# Designing a minibinder against ribosomal protein uL24

The target is uL24, a protein of the large ribosomal subunit, and the binder is a 75-residue minibinder.

Target sequence: MAKIKKGDQVIVIAGKEKGKQGTVLSVSEDRVKVEGLNLVKKHQKPNRVTGAEGGIVTQEASLHISNVAVFNATTQKADRVGYQVDENGAKTRVYKSNGESVAVAK

Starting binder sequence: GPRYMPKEEVEKFFGLDITVVDRFLDDEGYWVLEFRVVSGTMISDDKVDEFVEYYENVVQVLVSDDGLYNVFVKN

Computed backbone of the complex, before any changes:
């Protein structure tokens, strides 16, 4: 089974964001951040070294990876990702439902 | 030293009882205390800002629109 990667199109399959879609911004151990989803207010303090101004910004909080699935735009459904080995022995990520290559945002 | 913001410090500062939902280490190495206010009261933005500025080891607080709070502290 292939893991979700940065740039994958995903759909939320459980929790308060269920049914919403977005592009994966980052992946950590068991959590992902998805563009536009799970938006929270971030209260931060000023930090002159990092250039942070302090105050409140809106940002994506992480979602547990079990709450998302890769979205197959051709079938318009949640899907799983596997590997297909090409003639050179290289693995390519493919959607399990229809064998298409997984699209990744740049 | 303590890794997470203590529940009791949060309760003392805000004058509210909280339920700890989770404690975890985030991907940037911060220790996170996740909580909800028992009464369901939303803490004002100004009071949350005051909390963040009061504790030197607090880096940030995330607040969801349904009242879930994450307090990030540096080690």
């Amino acid at each position: 089974m292939a893991k979700i990667k940065k740039g994958d199109q995903v759909i939320v399959i459980a929790g308060k964001e269920k049914g919403k879609q977005g592009t994966v911004l980052s992946v950590s151990e068991d959590r992902v951040k998805v563009e536009g989803l799970n938006l929270v207010k971030k209260h931060q303090k000023p930090n002159r070294v990092t250039g942070a101004e302090g105050g409140i910004v809106t940002q994506e909080a992480s979602l547990h990876i079990s709450n998302v699935a890769v979205f197959n735009a051709t079938t318009q459904k949640a899907d799983r990702v596997g590997y297909q080995v090409d003639e050179n022995g290289a693995k390519t990520r493919v959607y399990k439902s229809n064998g298409e290559s997984v699209a990744v945002a740049k | 030293g303590p890794r997470y913001m203590p529940k009791e410090e949060v309760e003392k500062f805000f004058g509210l009882d909280i339920t700890v939902v989770d404690r975890f280490l985030d991907d940037e190495g911060y220790w996170v205390l996740e909580f909800r206010v028992v009464s369901g009261t939303m803490i004002s933005d100004d009071k949350v800002d005051e909390f963040v500025e009061y504790y030197e080891n607090v880096v940030q607080v995330l607040v969801s629109d349904d009242g879930l709070y994450n307090v990030f502290v540096k080690n």

The site centres on a lysine-rich stretch of the target, the strand from V40 to Q44 and the loop residue K45. The binder pairs its third strand with this stretch and lays its second helix alongside.

All structures and binding outcomes described here are computed, and none has been measured. Each mutant is made from, and compared with, the best design so far, called the reference. At first this is the starting binder.

## The second helix and its surroundings

Q: If you try N57Y in the binder, what outcome for binding would you anticipate?

A: Essentially no change is predicted, so the reference stays. Position 57 lies in the loop after the second helix, where asparagine only grazes target K45. Tyrosine does no more, so its large ring appears to find nothing to rest against.

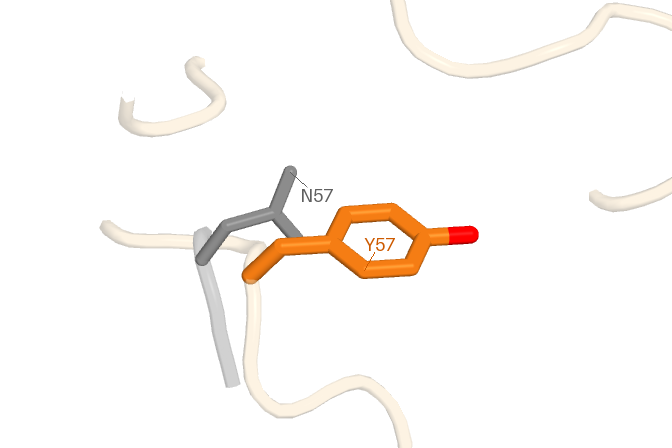
Close-up of N57Y, with the old side chain gray and the new one orange; target residues, blue in these close-ups, are too distant to be drawn here. Here and below, any dashes link polar atoms that lie close in one sampled model; the text follows the consensus of the predictions, so the two can differ.

Q: Compare the D45Y/V63Y mutant with the reference: which is expected to bind more tightly?

A: The reference is, and it is kept. Binder D45, in the second helix, forms a salt bridge with target K41 and rests against target H43 and I56. Binder V63, in the third strand, pairs its backbone with that of K41. The mutant cannot be placed reliably on the target, so its contacts are unknown. Lost charge and crowding by the rings are both plausible causes, and neither substitution can be blamed alone.

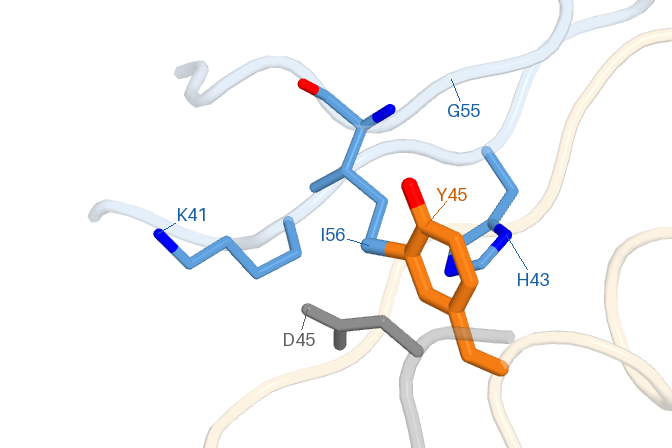
Close-up of D45Y with target K41, H43, G55 and I56.

Q: Does the Y55H mutant bind the target more tightly than the reference?

A: No, modelled binding is essentially unchanged, and Y55 stays. Either residue at this loop position makes a backbone hydrogen bond to target K45, which may explain the tolerance. Elsewhere, binder D22 gains a salt bridge with target R31, binder F24 settles against the same arginine, and binder D27 hydrogen-bonds to target S26, all without a clear net benefit.

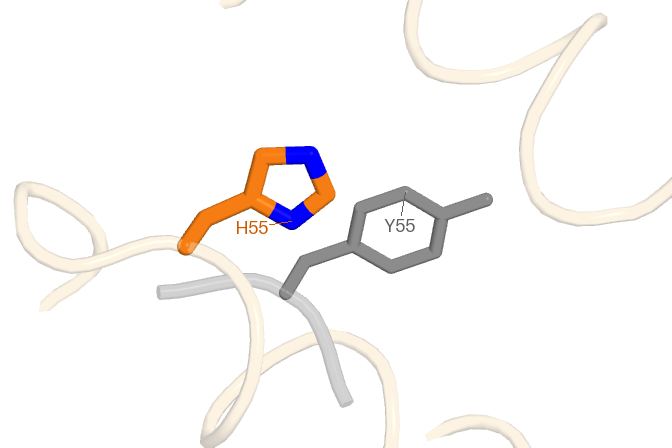
Close-up of Y55H, with no target residue near enough to be drawn.

Q: Does E56D leave the binder's affinity intact?

A: Yes, predicted affinity is intact, and with no gain the reference stands. Aspartate shortens this loop side chain while keeping its negative charge and the backbone hydrogen bond to target K45. Binder F24 again meets target R31, to little apparent effect.

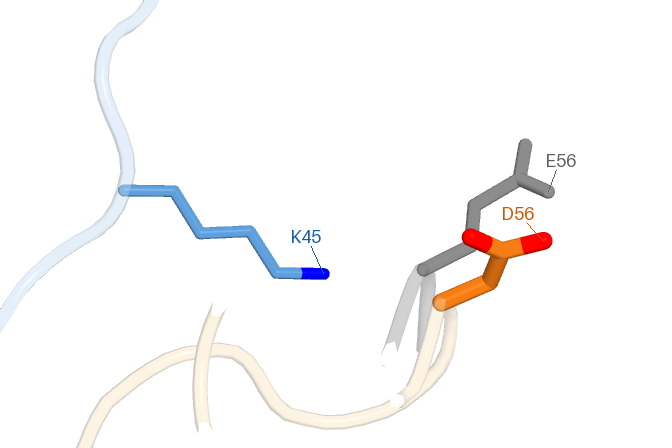
Close-up of E56D with target K45.

Q: In which direction would you predict V48Y to shift affinity?

A: Downward; affinity likely drops, and V48 is retained. This valine of the second helix sits against target H43. With tyrosine there is no dependable model of the complex, but a reasonable inference is that the space beside the histidine is too small for an aromatic ring.

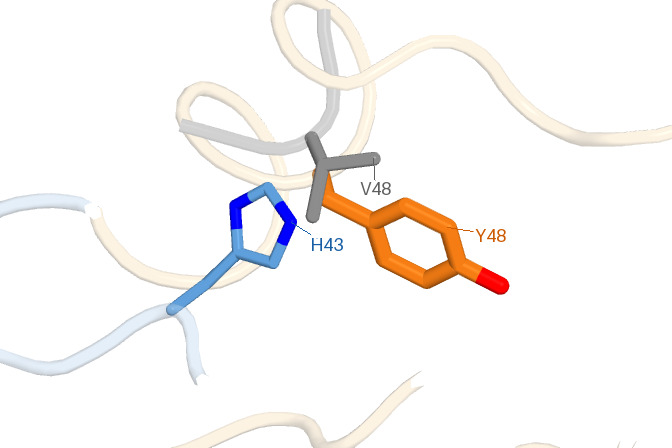
Close-up of V48Y with target H43.

Q: Quick question: does V52T make the binder bind better?

A: No, computed binding stays about the same, so the reference is unchanged. Binder V52, further along the helix, touches target H43, Q44 and K45 and has a backbone hydrogen bond to K45. Threonine, similar in shape but more polar, keeps only the packing against K45. The other contacts seem to contribute little at this position.

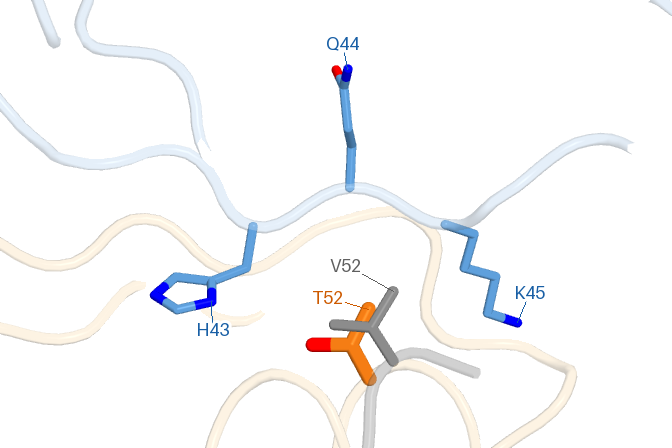
Close-up of V52T with target H43, Q44 and K45.

## The third strand

Q: What would you anticipate for binding if you try Q60N?

A: A large predicted improvement, and this mutant becomes the reference. In the third strand, glutamine lies against target K42. Asparagine, with the same amide on a shorter stem, contacts both K42 and Q44 of the target, which suggests a closer fit between the paired strands.

Binder D22 also gains a salt bridge with target R31, binder F24 packs against that arginine, and binder D27 hydrogen-bonds to target S26. These same contacts appear with Y55H without improving it, so they are unlikely to explain the gain by themselves.

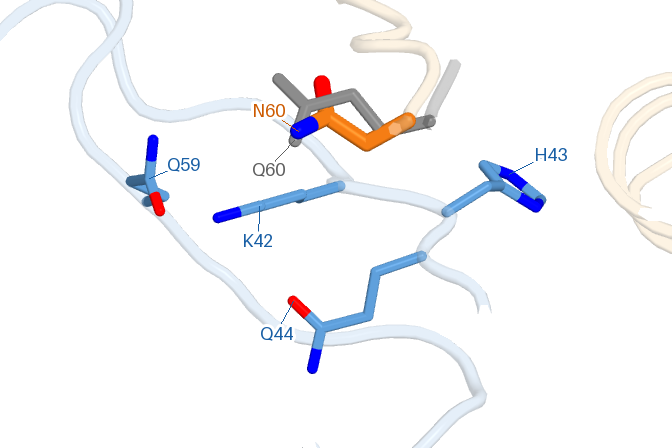
Close-up of Q60N with target K42, H43, Q44 and Q59.

Q: Which is predicted to bind more tightly, the V58D/N60D mutant or the reference?

A: The reference, so neither substitution is kept. Binder D60 forms a salt bridge with target K42 but gives up the contact with target Q44. In the binder loop, D58 loses the backbone hydrogen bond that V58 makes to target K45. Binder L62 also parts from target A61, while binder V52 gains contact with Q44.

Acids look attractive beside so many lysines, but burying a charge costs favorable interactions with water, and the salt bridge apparently fails to cover the losses. Either substitution, or both, could be responsible.

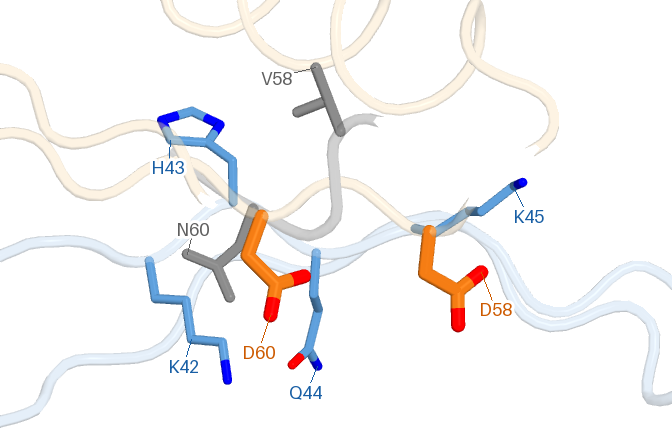
Close-up of V58D/N60D with target K42, H43, Q44 and K45.

Q: Does the V63Q mutant hold the target more tightly than the reference does?

A: Yes, it is modelled to bind more tightly and becomes the reference, now carrying Q60N/V63Q. Position 63 keeps its backbone pairing with target K41, and glutamine adds a hydrogen bond to target H43. Valine's side chain cannot form such a bond, so the longer reach and polar tip probably account for the gain.

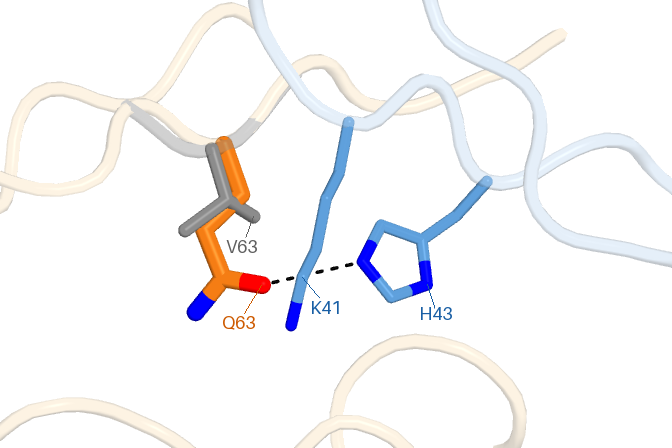
Close-up of V63Q with target K41 and H43.

Q: Is affinity left intact by N60Y?

A: No, predicted affinity drops, and N60 stays. Tyrosine still contacts target K42 and Q44. In the helix, binder V52 gains contact with target H43 and Q44, while binder E53 loses its contact with target P46, hinting that the ring nudges the binder into a different seating. Since glutamine and tyrosine both fare worse than asparagine, position 60 seems to prefer a compact side chain.

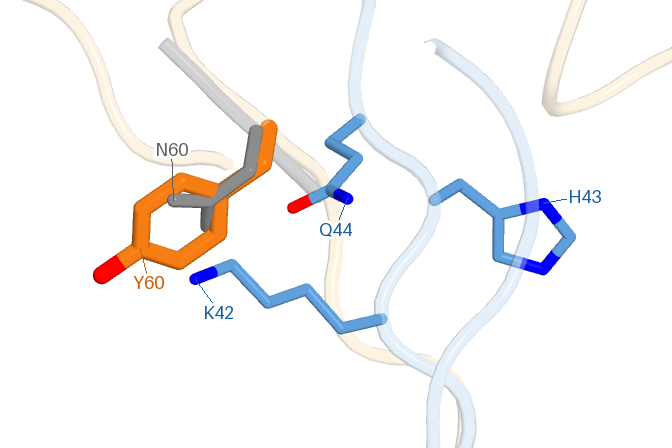
Close-up of N60Y with target K42, H43 and Q44.

## The helix face and adjoining loop

Q: Which way do you expect V48T to move affinity for the target?

A: Downward; affinity likely falls, and the reference holds. Threonine still lies against target H43, and binder V52 gains contact with that histidine. However, binder Q63 loses its hydrogen bond to H43, and binder E53 leaves target P46. A hydroxyl here may disturb the arrangement around the histidine. Together with V48Y, this suggests that position 48 needs to be both small and nonpolar.

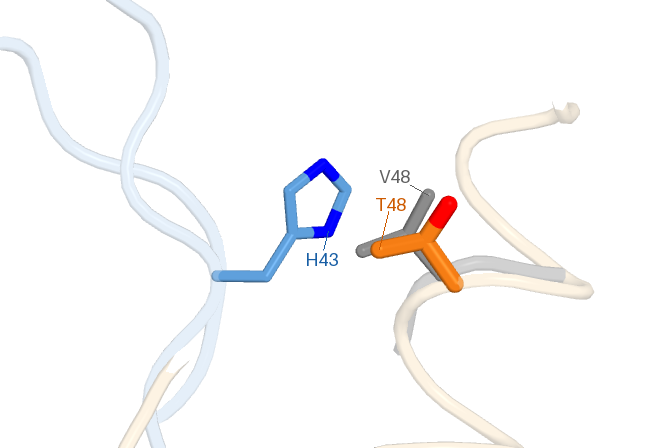
Close-up of V48T with target H43.

Q: Briefly, does E53L improve binding?

A: No, predicted binding stays about the same, and the substitution is not carried forward. Binder E53, near the end of the helix, rests on target P46, whereas leucine only brushes target K45 and P46. Binder V52 gains contact with target H43. The hydrophobic side chain apparently finds no pocket to fill.

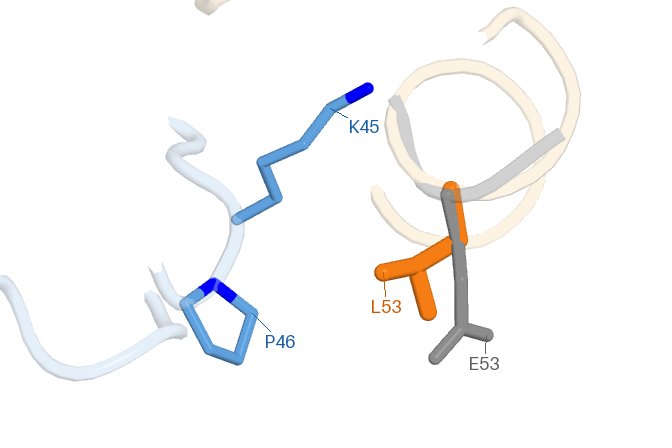
Close-up of E53L with target K45 and P46.

Q: If you put D49N into the binder, what outcome would you expect?

A: A decline in computed binding, so D49 remains. Both aspartate and asparagine hydrogen-bond from the helix to target H43. Binder V52 gains contact with target H43 and Q44, and binder E53 loses target P46. Because the two side chains are nearly the same size, charge is the likely difference: a carboxylate can accept a stronger hydrogen bond and suits this basic surface.

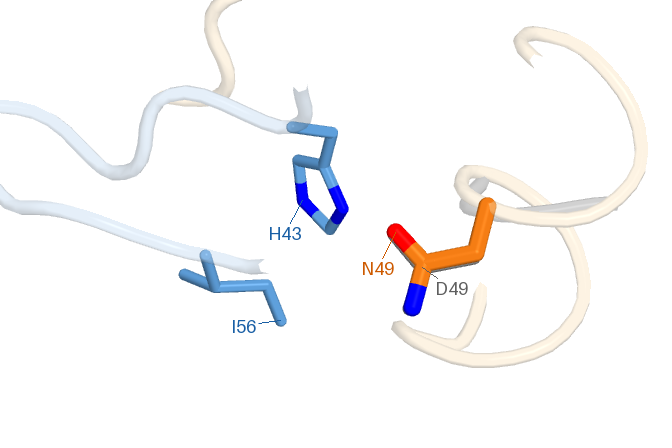
Close-up of D49N with target H43 and I56.

Q: Between the E56Q mutant and the reference, which binds more tightly?

A: Neither; they look equivalent in the prediction, and the reference is kept. In the current reference, binder E56 scarcely reaches target K45, while glutamine makes a backbone hydrogen bond to it. Taken with E56D, this suggests that neither exact length nor charge matters much at this loop position.

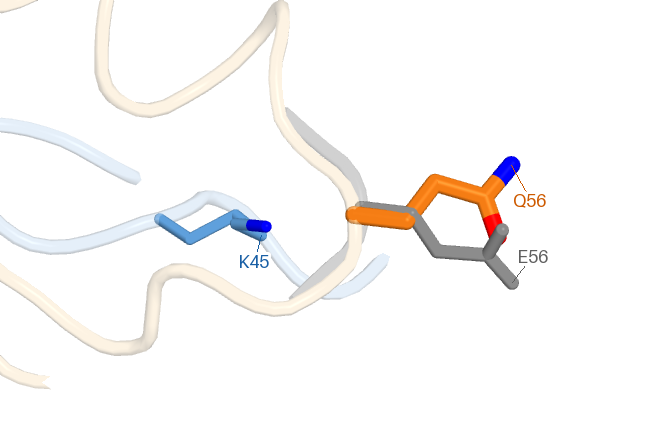
Close-up of E56Q with target K45.

## Across the binder's sheet

Q: Does the L25R/N70E mutant bind the target more tightly than the reference?

A: Yes, tighter binding is predicted, and both substitutions join the reference. Position 25, in the first strand, only skims target S28 as either leucine or arginine. In the fourth strand, N70 has no lasting contact with the target, whereas E70 forms a salt bridge with target R31. That charge pair is the more obvious explanation, but neither substitution is tested alone, so the credit cannot be assigned.

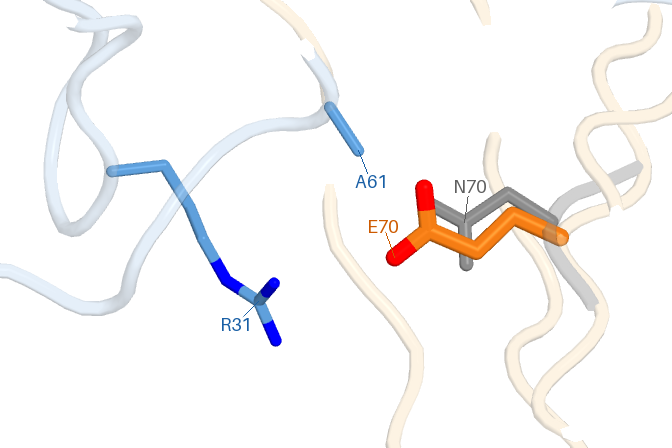
Close-up of N70E with target R31 and A61.

Q: Does V61S leave affinity intact?

A: No, predicted affinity drops sharply, and V61 is kept. Valine and serine both pair their backbone with target H43, so the contacts do not explain the loss. Valine favors strand structure and packs well, and the smaller, polar serine may leave the third strand less firmly held in shape.

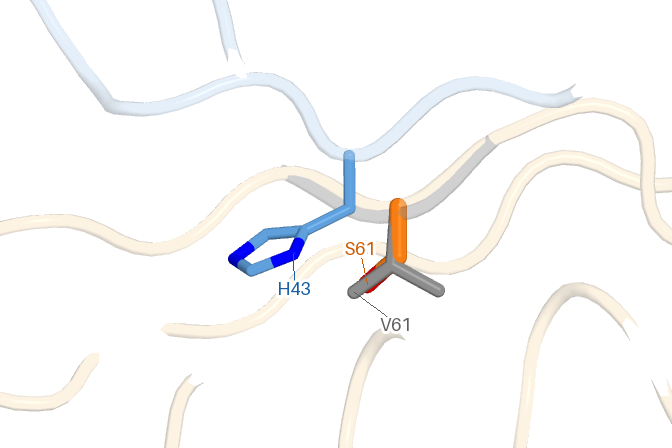
Close-up of V61S with target H43.

## The whole interface

The best design overall is Q60N/V63Q/L25R/N70E, which is predicted to bind far better than the starting binder.

Final binder sequence: GPRYMPKEEVEKFFGLDITVVDRFRDDEGYWVLEFRVVSGTMISDDKVDEFVEYYENVVNVLQSDDGLYEVFVKN

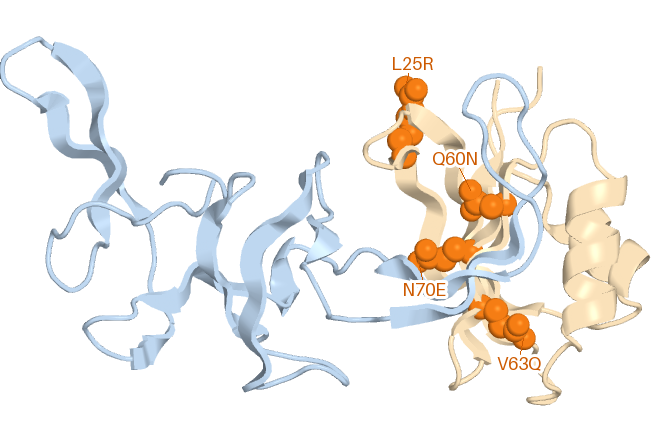
The whole final complex, with the target pale blue, the binder pale orange and the side chains that differ from the start as orange spheres.

The predictions favor a binder strand that pairs with the target's backbone, through binder positions 61 and 63 opposite target H43 and K41. Along it they favor a compact asparagine at 60, valine at 61 and a hydrogen-bonding glutamine at 63. Binder L62 lies against target V40, K42 and A61, though no mutant tests it.

Around target H43, they favor a small nonpolar side chain at binder position 48 and an aspartate at 49. Other acids in the best design face the target's basic residues: binder D45 meets target K41, binder D66 meets target K16, binder D27 meets target K33, and binder D22, E34 and E70 surround target R31. None of these salt bridges is tested in isolation.

Binder positions 52, 53, 55, 56 and 57 tolerate the substitutions tried. The predictions argue against tyrosine at 48 or 60, threonine at 48, removing the charge at 49, the combinations D45Y/V63Y and V58D/N60D, and especially serine at 61.